Designing a minibinder against a SnoaL-like protein

A tyrosine stands out on one helix of our target, a bacterial SnoaL-like domain-containing protein. Around it lie valines, methionines and leucines, bordered by lysines, histidines and a partly polar loop.

Target sequence: MIDTMALWHDIAKSRQPERLNDILADDAVMVSPVVFTPQKGKAITQKYLAAAMHVFFNPKFKYVREFSGDHSAVLEFETEVDGKYINGVDMISWNEEGLITEFRVMLRPLQAVNTIHEMMGAKLQAL

Starting binder, 64 residues: QRVDFSPANTDALVERLKRRLIERHGLPDDYFDGELGFFIYQYLQYAVETRDERAQRLVERALQ

This is the structural model for those sequences.
Amino acid sequence: MIDTMALWHDIAKSRQPERLNDILADDAVMVSPVVFTPQKGKAITQKYLAAAMHVFFNPKFKYVREFSGDHSAVLEFETEVDGKYINGVDMISWNEEGLITEFRVMLRPLQAVNTIHEMMGAKLQAL
Amino acid sequence: QRVDFSPANTDALVERLKRRLIERHGLPDDYFDGELGFFIYQYLQYAVETRDERAQRLVERALQ
């Protein structure tokens, strides 16, 4: 029996995003805090979460509250990106096999959302 | 040639943008295989979805 949240926390803490393939369902969906359209599929979800780990899981990152049900969890976090305060929520669902079927991220305040969006554009413009 | 920002063309634009940036800046062929490529994809999807003029102009400029 997979302990999904124990594995998620271990993967995130160890910064081993390749291990996400072990806990993602083939039909996993990633819901971005910036882009409206959900990203469907295990491969795209793994790539999104790997990128998110690089950005958010810096030395300032911490989970501050966790609420868990039988097949879902809500994990509130805080971090800082480019000197800006980020407060966010990871809403995670999994199936009876313990494989993640949805990973939804929400951010506050407005400046946090803008910072993440602007960082994406800034990387393109720098090239 | 005019850039087609329709939703159906998003994947093609992503690959075209990656290729152009690699060529222009002499980057390794796999430069965008990681998180940078994913960020470009998300930005292009944002530009398509919202029709944001500034985002679309940035993409157009990058494709030149």
């Amino acid at each position: 029996m997979i302990d999904t949240m124990a594995l998620w926390h271990d993967i995130a803490k160890s910064r081993q995003p390749e291990r996400l393939n072990d806990i993602l369902a083939d039909d996993a969906v990633m819901v971005s805090p910036v882009v409206f359209t959900p990203q469907k599929g295990k491969a795209i979800t793994q790539k999104y979460l790997a990128a998110a780990m690089h950005v958010f899981f810096n030395p300032k990152f911490k989970y501050v509250r966790e609420f868990s049900g039988d097949h879902s969890a809500v994990l509130e976090f805080e971090t800082e990106v480019d000197g800006k305060y980020i407060n966010g929520v990871d809403m995670i669902s999994w199936n009876e096999e313990g494989l993640i079927t949805e990973f939804r991220v929400m951010l506050r305040p407005l400046q946090a959302v803008n910072t993440i969006h602007e960082m994406m554009g800034a990387k393109l413009q720098a090239l | 040639q005019r850039v087609d920002f329709s939703p159906a063309n998003t994947d093609a634009l992503v690959e075209r943008l990656k290729r152009r940036l690699i060529e222009r800046h002499g980057l390794p062929d796999d430069y965008f295989d990681g998180e940078l490529g994913f960020f470009i994809y998300q930005y292009l999807q944002y530009a398509v979805e919202t029709r944001d003029e500034r985002a679309q102009r940035l993409v157009e400029r990058a494709l030149q």

All structures and outcomes here are model predictions, untested by experiment. The binder lays its second helix across the target's Tyr48, with its first and third helices reaching Leu124. Each variant makes replacements in the template, the best binder so far, and is compared with it.

1. What effect does Arg24Lys have on binding to the target? Prediction: neutral, binding is essentially unaltered. Neither side chain at this first-helix position makes steady contact with the target, and the positive charge is preserved. The template keeps Arg24.

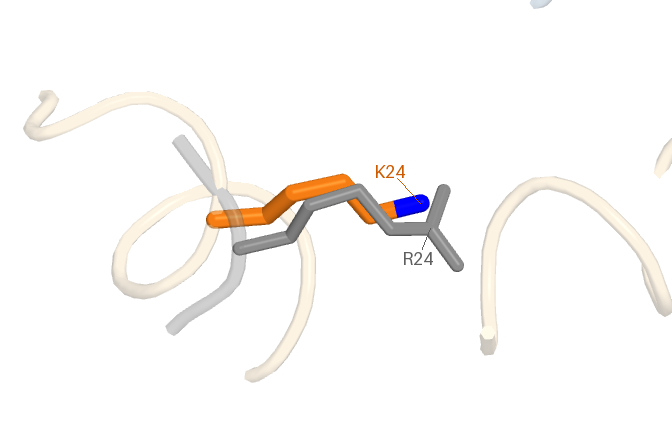
Arg24Lys, with the old side chain gray and the new one orange; target residues, blue in these close-ups, are too distant to appear. These views use one predicted model apiece and draw its polar contacts as dashes; only those that persist from model to model count as bonds in the text.

2. Does the Phe38His variant bind more tightly than the template? Prediction: no, less tightly. Phe38, in the second helix, rests against the target's Ile44, Lys47 and Tyr48. Histidine, smaller and more polar, probably suits that surface poorly, and the variant cannot be placed reliably. Phe38 stays.

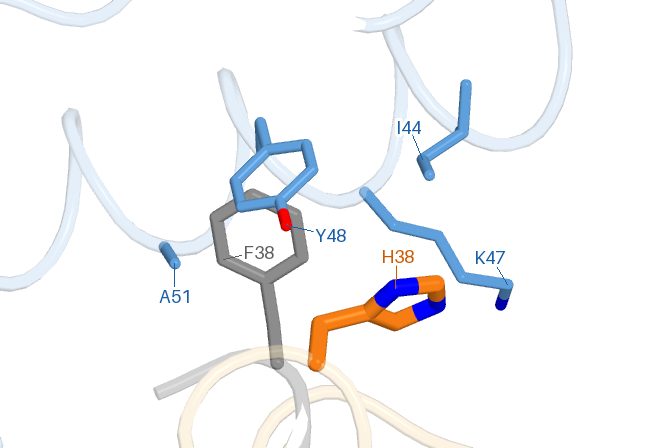
Phe38His beside target Ile44, Lys47, Tyr48 and Ala51.

3. Does Tyr31Ile/Glu49Lys hold onto the target as well as before? Prediction: no, less well, and its placement is uncertain. The binder's loop residue Tyr31 only grazes target Leu127, whereas second-helix Glu49 hydrogen-bonds to the backbone of target Phe36 and Thr37. Lysine cannot accept such bonds, a plausible cause, though neither replacement is tested alone. Both are dropped.

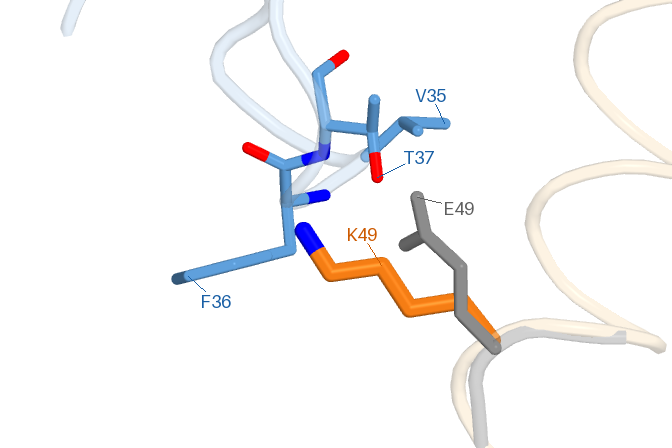
Glu49Lys, overlaid on the template's pose, near target Val35, Phe36 and Thr37.

4. Is Phe38Met/Glu49Asp likely to strengthen binding? Prediction: no, it probably weakens it. Methionine offers no flat ring to the target's Tyr48, and aspartate keeps the charge but may fall short of the target's loop. No dependable pose emerges, and either change could be responsible. Neither is kept.

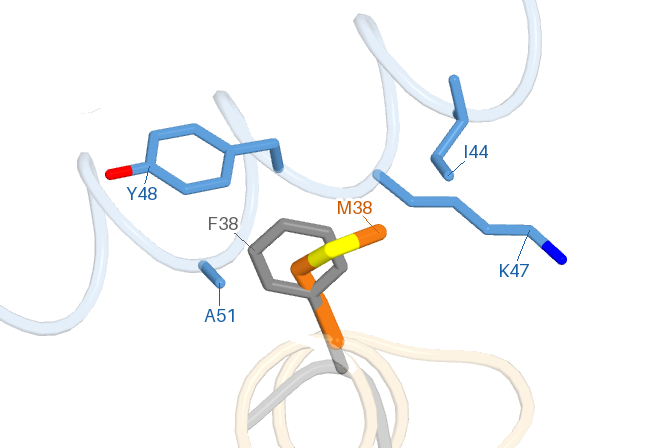
Phe38Met facing target Ile44, Lys47, Tyr48 and Ala51.

5. How does Tyr46Ser affect binding? Prediction: unfavourably, binding suffers. Tyr46 extends from the second helix to lie against the target's His117. Serine retains a hydroxyl but is presumably too short to cover that ring, and the binding arrangement becomes doubtful. Tyr46 remains.

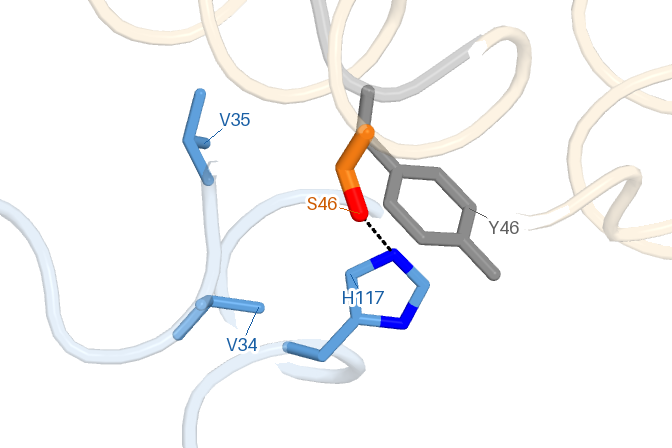
Tyr46Ser with target Val34, Val35 and His117.

6. Does Leu17Phe/Phe32Leu/Glu49Asp bind more tightly than the template? Prediction: no, less tightly, with no clear pose. Binder Leu17, in the first helix, meets target Leu124, and the loop's Phe32 meets target Leu127. Both nonpolar contacts could be disturbed while the acid at 49 is shortened, so the cause is unresolved. The template stands.

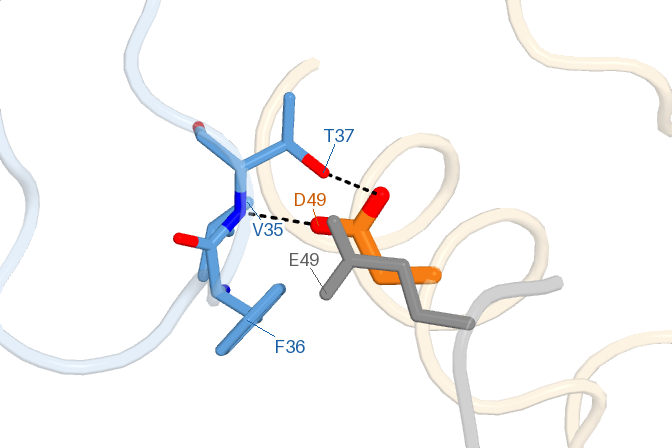
Glu49Asp beside target Val35, Phe36 and Thr37.

7. Does Gln42Phe/Tyr46Arg hold on as well as before? Prediction: no, less well. Gln42, midway along the second helix, nestles among target Val35, Tyr48 and Met120, where a ring may be too bulky. Arginine also removes the aromatic partner of target His117. The complex is uncertain, the effects are inseparable, and both replacements are discarded.

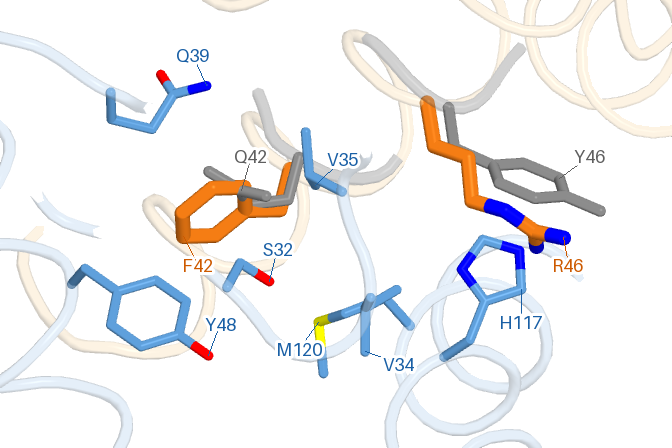
Gln42Phe/Tyr46Arg amid target Val35, Tyr48, His117 and Met120.

8. Is Glu49Tyr likely to strengthen binding? Prediction: no, it probably weakens it. This time position 49 changes alone, and the model cannot settle on a pose. Together with the lysine and aspartate variants, this suggests that the target's Phe36 and Thr37 call for a carboxylate with glutamate's reach. Glu49 stays.

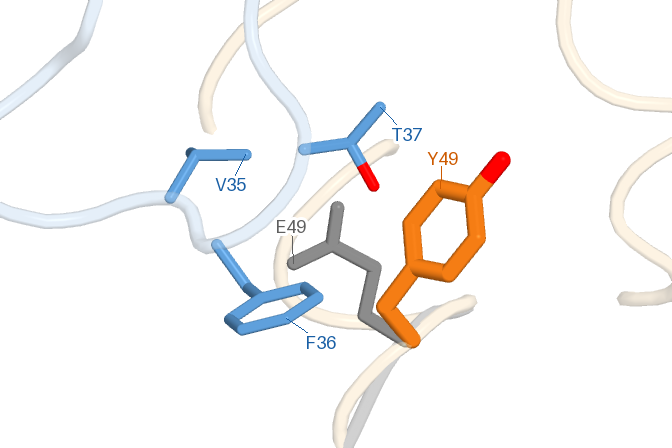
Glu49Tyr, overlaid on the template's pose, near target Val35, Phe36 and Thr37.

9. What effect does Leu36Glu/Ile40Val have on binding? Prediction: favourable, binding improves greatly. Both sit in the second helix. Glu36 lies against target Lys123 as leucine did, but brings a complementary charge. Val40 meets target Lys123 and Leu124, whereas isoleucine had no steady contact.

Nearby, binder Leu21 shifts from target Leu127 to Leu124, and Leu27 and Tyr31 settle against Leu127 as Phe32 leaves it. Binder Gln45 loses its hydrogen bond to target Gln39. Charge pairing and a closer fit may both contribute, and this variant becomes the template.

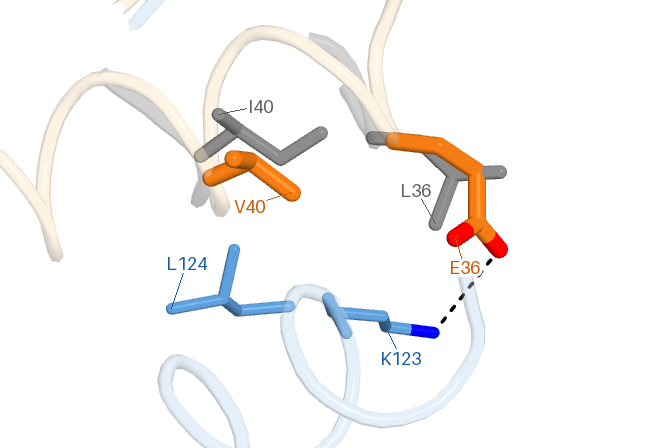
Leu36Glu/Ile40Val beside target Lys123 and Leu124.

10. Does Glu35Pro bind more tightly than the template? Prediction: yes, more tightly. Glu35 leans on target Ala51 and His54, while proline merely brushes Ala51, so contacts do not explain the gain. Proline often suits the start of a helix and may steady the second helix here. Pro35 is carried forward.

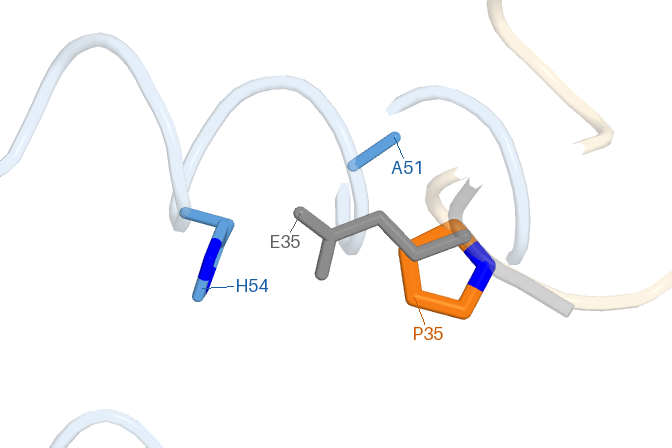
Glu35Pro near target Ala51 and His54.

11. Does Gln42Leu hold on as well as before? Prediction: no, far less well. Gln42's neighbours, target Val35 and Tyr48, might seem to invite leucine, yet the variant has no convincing pose. The slot may need glutamine's unbranched shape or its polar tip. Gln42 is retained.

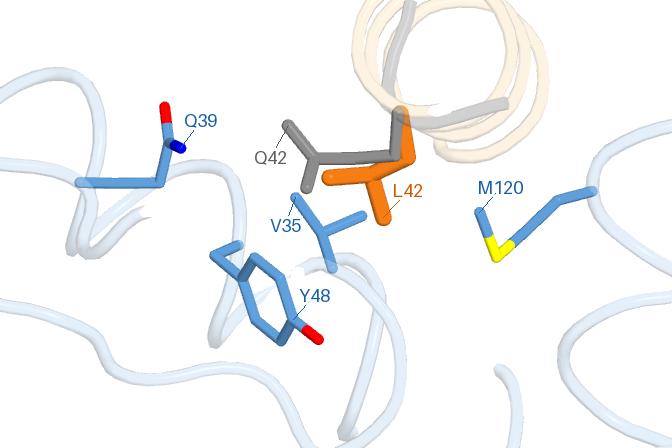
Gln42Leu among target Val35, Gln39, Tyr48 and Met120.

12. Is Asp33Gln/Pro35Ile/Gln45Asn likely to strengthen binding? Prediction: no, it probably weakens it sharply. In the template, the loop's Asp33 forms a salt bridge with target Lys47, which neutral glutamine cannot make. Isoleucine lacks proline's backbone restraint, and asparagine shortens a side chain resting on target Val35. Any of these could explain the unreliable pose, and none is adopted.

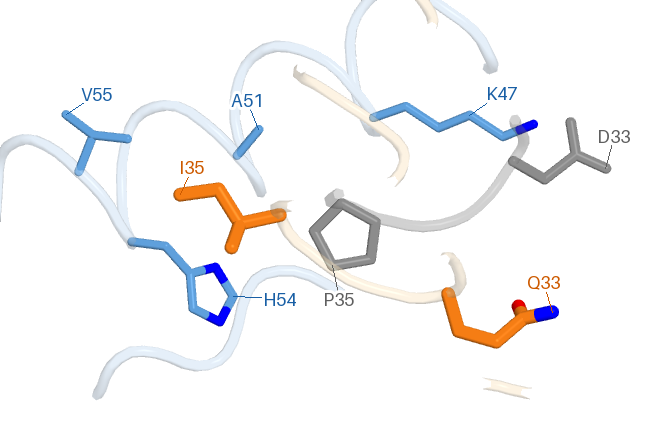
Asp33Gln and Pro35Ile near target Lys47, Ala51, His54 and Val55.

13. How does Glu36Leu/Phe39His/Tyr43Leu affect binding? Prediction: unfavourably, binding suffers badly. Glu36 now forms a salt bridge with target Lys123, which leucine forfeits. Histidine brings polarity where Phe39 meets target Ala51, Val55, Met119 and Met120. Leucine at 43 removes a ring spanning target His117, Met120, Gly121 and Leu124. With the pose in doubt, these second-helix effects cannot be separated. The template stands.

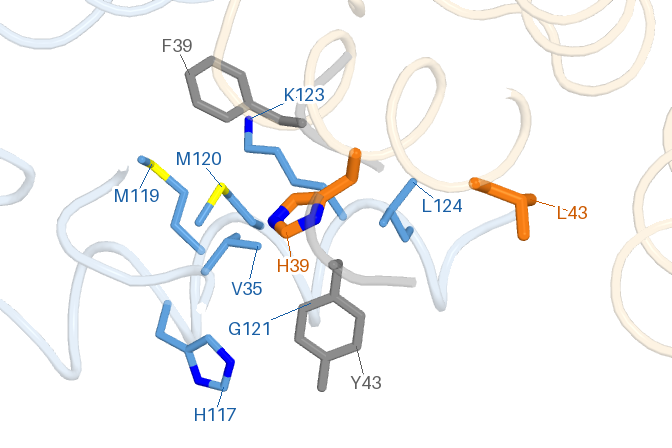
Phe39His and Tyr43Leu facing target His117, Met119, Met120, Lys123 and Leu124.

14. Does Tyr31Phe/Phe39Leu/Arg57Ala bind more tightly than the template? Prediction: yes, more tightly. Phe31 keeps the contact with target Leu127, and third-helix position 57 has no steady contact before or after. Leu39 retains target Val55, Met119 and Lys123 but gives up Ala51 and Met120. Binder Glu36 gains a hydrogen bond to target His54, while Glu49 loses touch with Val35. The smaller leucine may let the helix seat differently, but no replacement can be credited alone. All three enter the template.

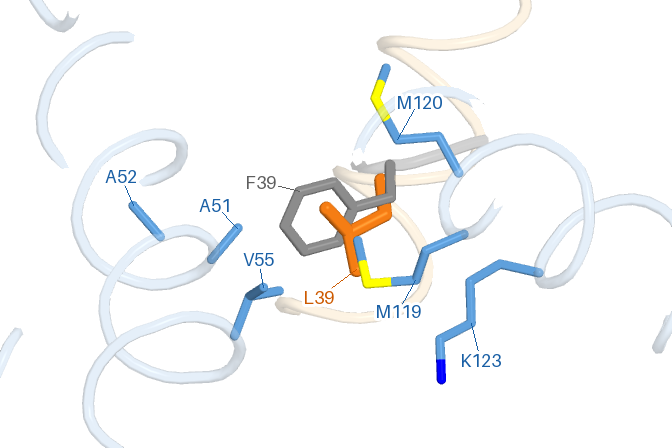
Phe39Leu among target Ala51, Val55, Met119, Met120 and Lys123.

15. Does Tyr41Gln hold on as well as before? Prediction: no, less well. Second-helix Tyr41 hydrogen-bonds to target Gln39 and rests on Ile44. Glutamine loses the bond and only skims Ile44, suggesting that tyrosine's reach and ring both help. Binder Asp33 also loses packing against target Lys47, and Gln42 against Met120. Tyr41 stays.

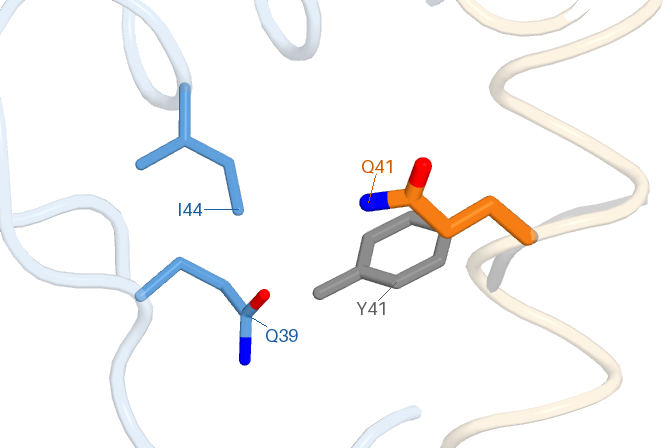
Tyr41Gln beside target Gln39 and Ile44.

16. Is Val40His/Gln42Tyr/Ala62His likely to strengthen binding? Prediction: no, it probably weakens it greatly. Val40 and third-helix Ala62 both touch target Leu124, while Gln42 sits among target Val35, Tyr48 and Met120. Each replacement adds a larger ring, so crowding is plausible, though there is no trustworthy pose to show where. All are set aside.

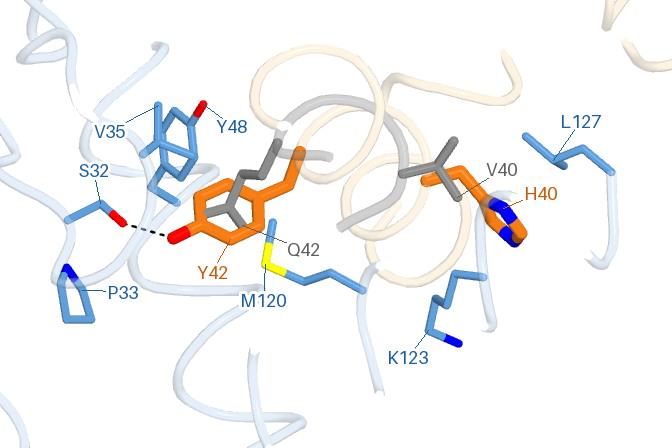
Val40His and Gln42Tyr near target Val35, Tyr48, Met120, Lys123 and Leu127.

17. What effect does Gln42Val have on binding? Prediction: unfavourable, binding falls steeply, and the placement is unclear. Valine is smaller than glutamine, so excess bulk cannot explain every loss here. The space between target Val35, Tyr48 and Met120 seems to want a slender side chain with an amide tip. Gln42 remains.

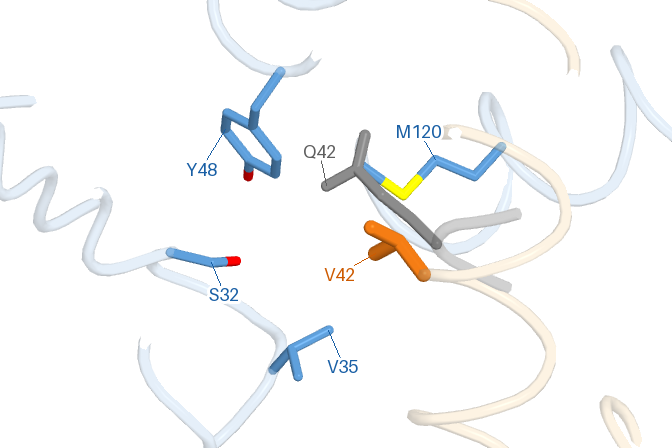
Gln42Val among target Ser32, Val35, Tyr48 and Met120.

18. Does Glu36Gln bind more tightly than the template? Prediction: no, far less tightly, with no secure pose. Glu36 hydrogen-bonds to target His54 and forms a salt bridge with Lys123. Glutamine has nearly the same shape and can still hydrogen-bond, so the missing negative charge is the likely cause. Glu36 is kept.

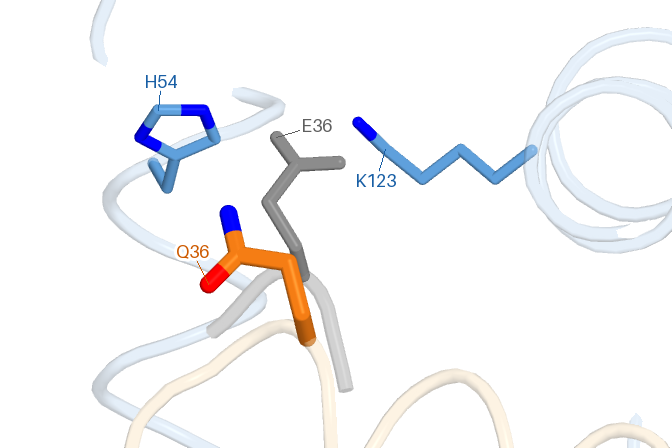
Glu36Gln between target His54 and Lys123.

The best design overall is variant 14, carrying Tyr31Phe/Glu35Pro/Leu36Glu/Phe39Leu/Ile40Val/Arg57Ala. It is predicted to bind far better than the starting binder, through a confidently modelled interface.

Final sequence: QRVDFSPANTDALVERLKRRLIERHGLPDDFFDGPEGFLVYQYLQYAVETRDERAQALVERALQ

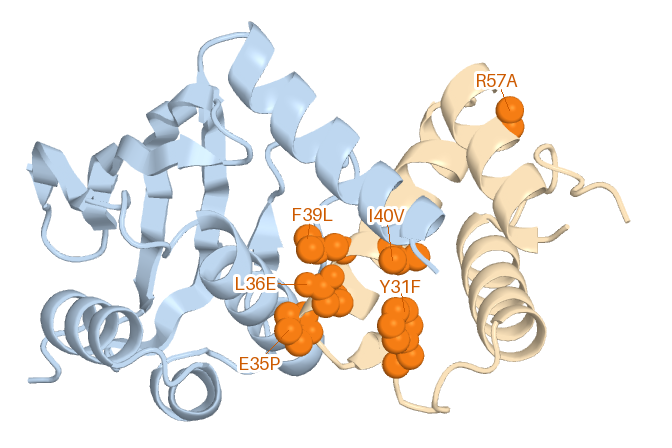
The final complex, target pale blue and binder pale orange, with side chains that differ from the start as orange spheres.

What does this target want from a binder? The predictions favor a helix with aromatic residues along its face: Phe38 against target Ile44 and Tyr48, Tyr41 reaching Gln39, and Tyr43 and Tyr46 beside His117. Among them belongs Gln42, with proline at 35 near the helix's start. Compact nonpolar Leu39 and Val40 suit the surface from target Val55 to Leu124, though both arrive alongside other changes. The binder's flanking helices and loop add mostly nonpolar cover for target Leu124 and Leu127.

At the edges, the predictions favor acids: Glu36 for target Lys123 and His54, Glu49 for the backbone of target Phe36 and Thr37, and, less certainly, Asp33 for target Lys47. They argue against neutralising Glu36, replacing Glu49, stripping the rings from 38, 41 or 46, and trading Gln42 for a hydrophobic side chain, however oily its surroundings look.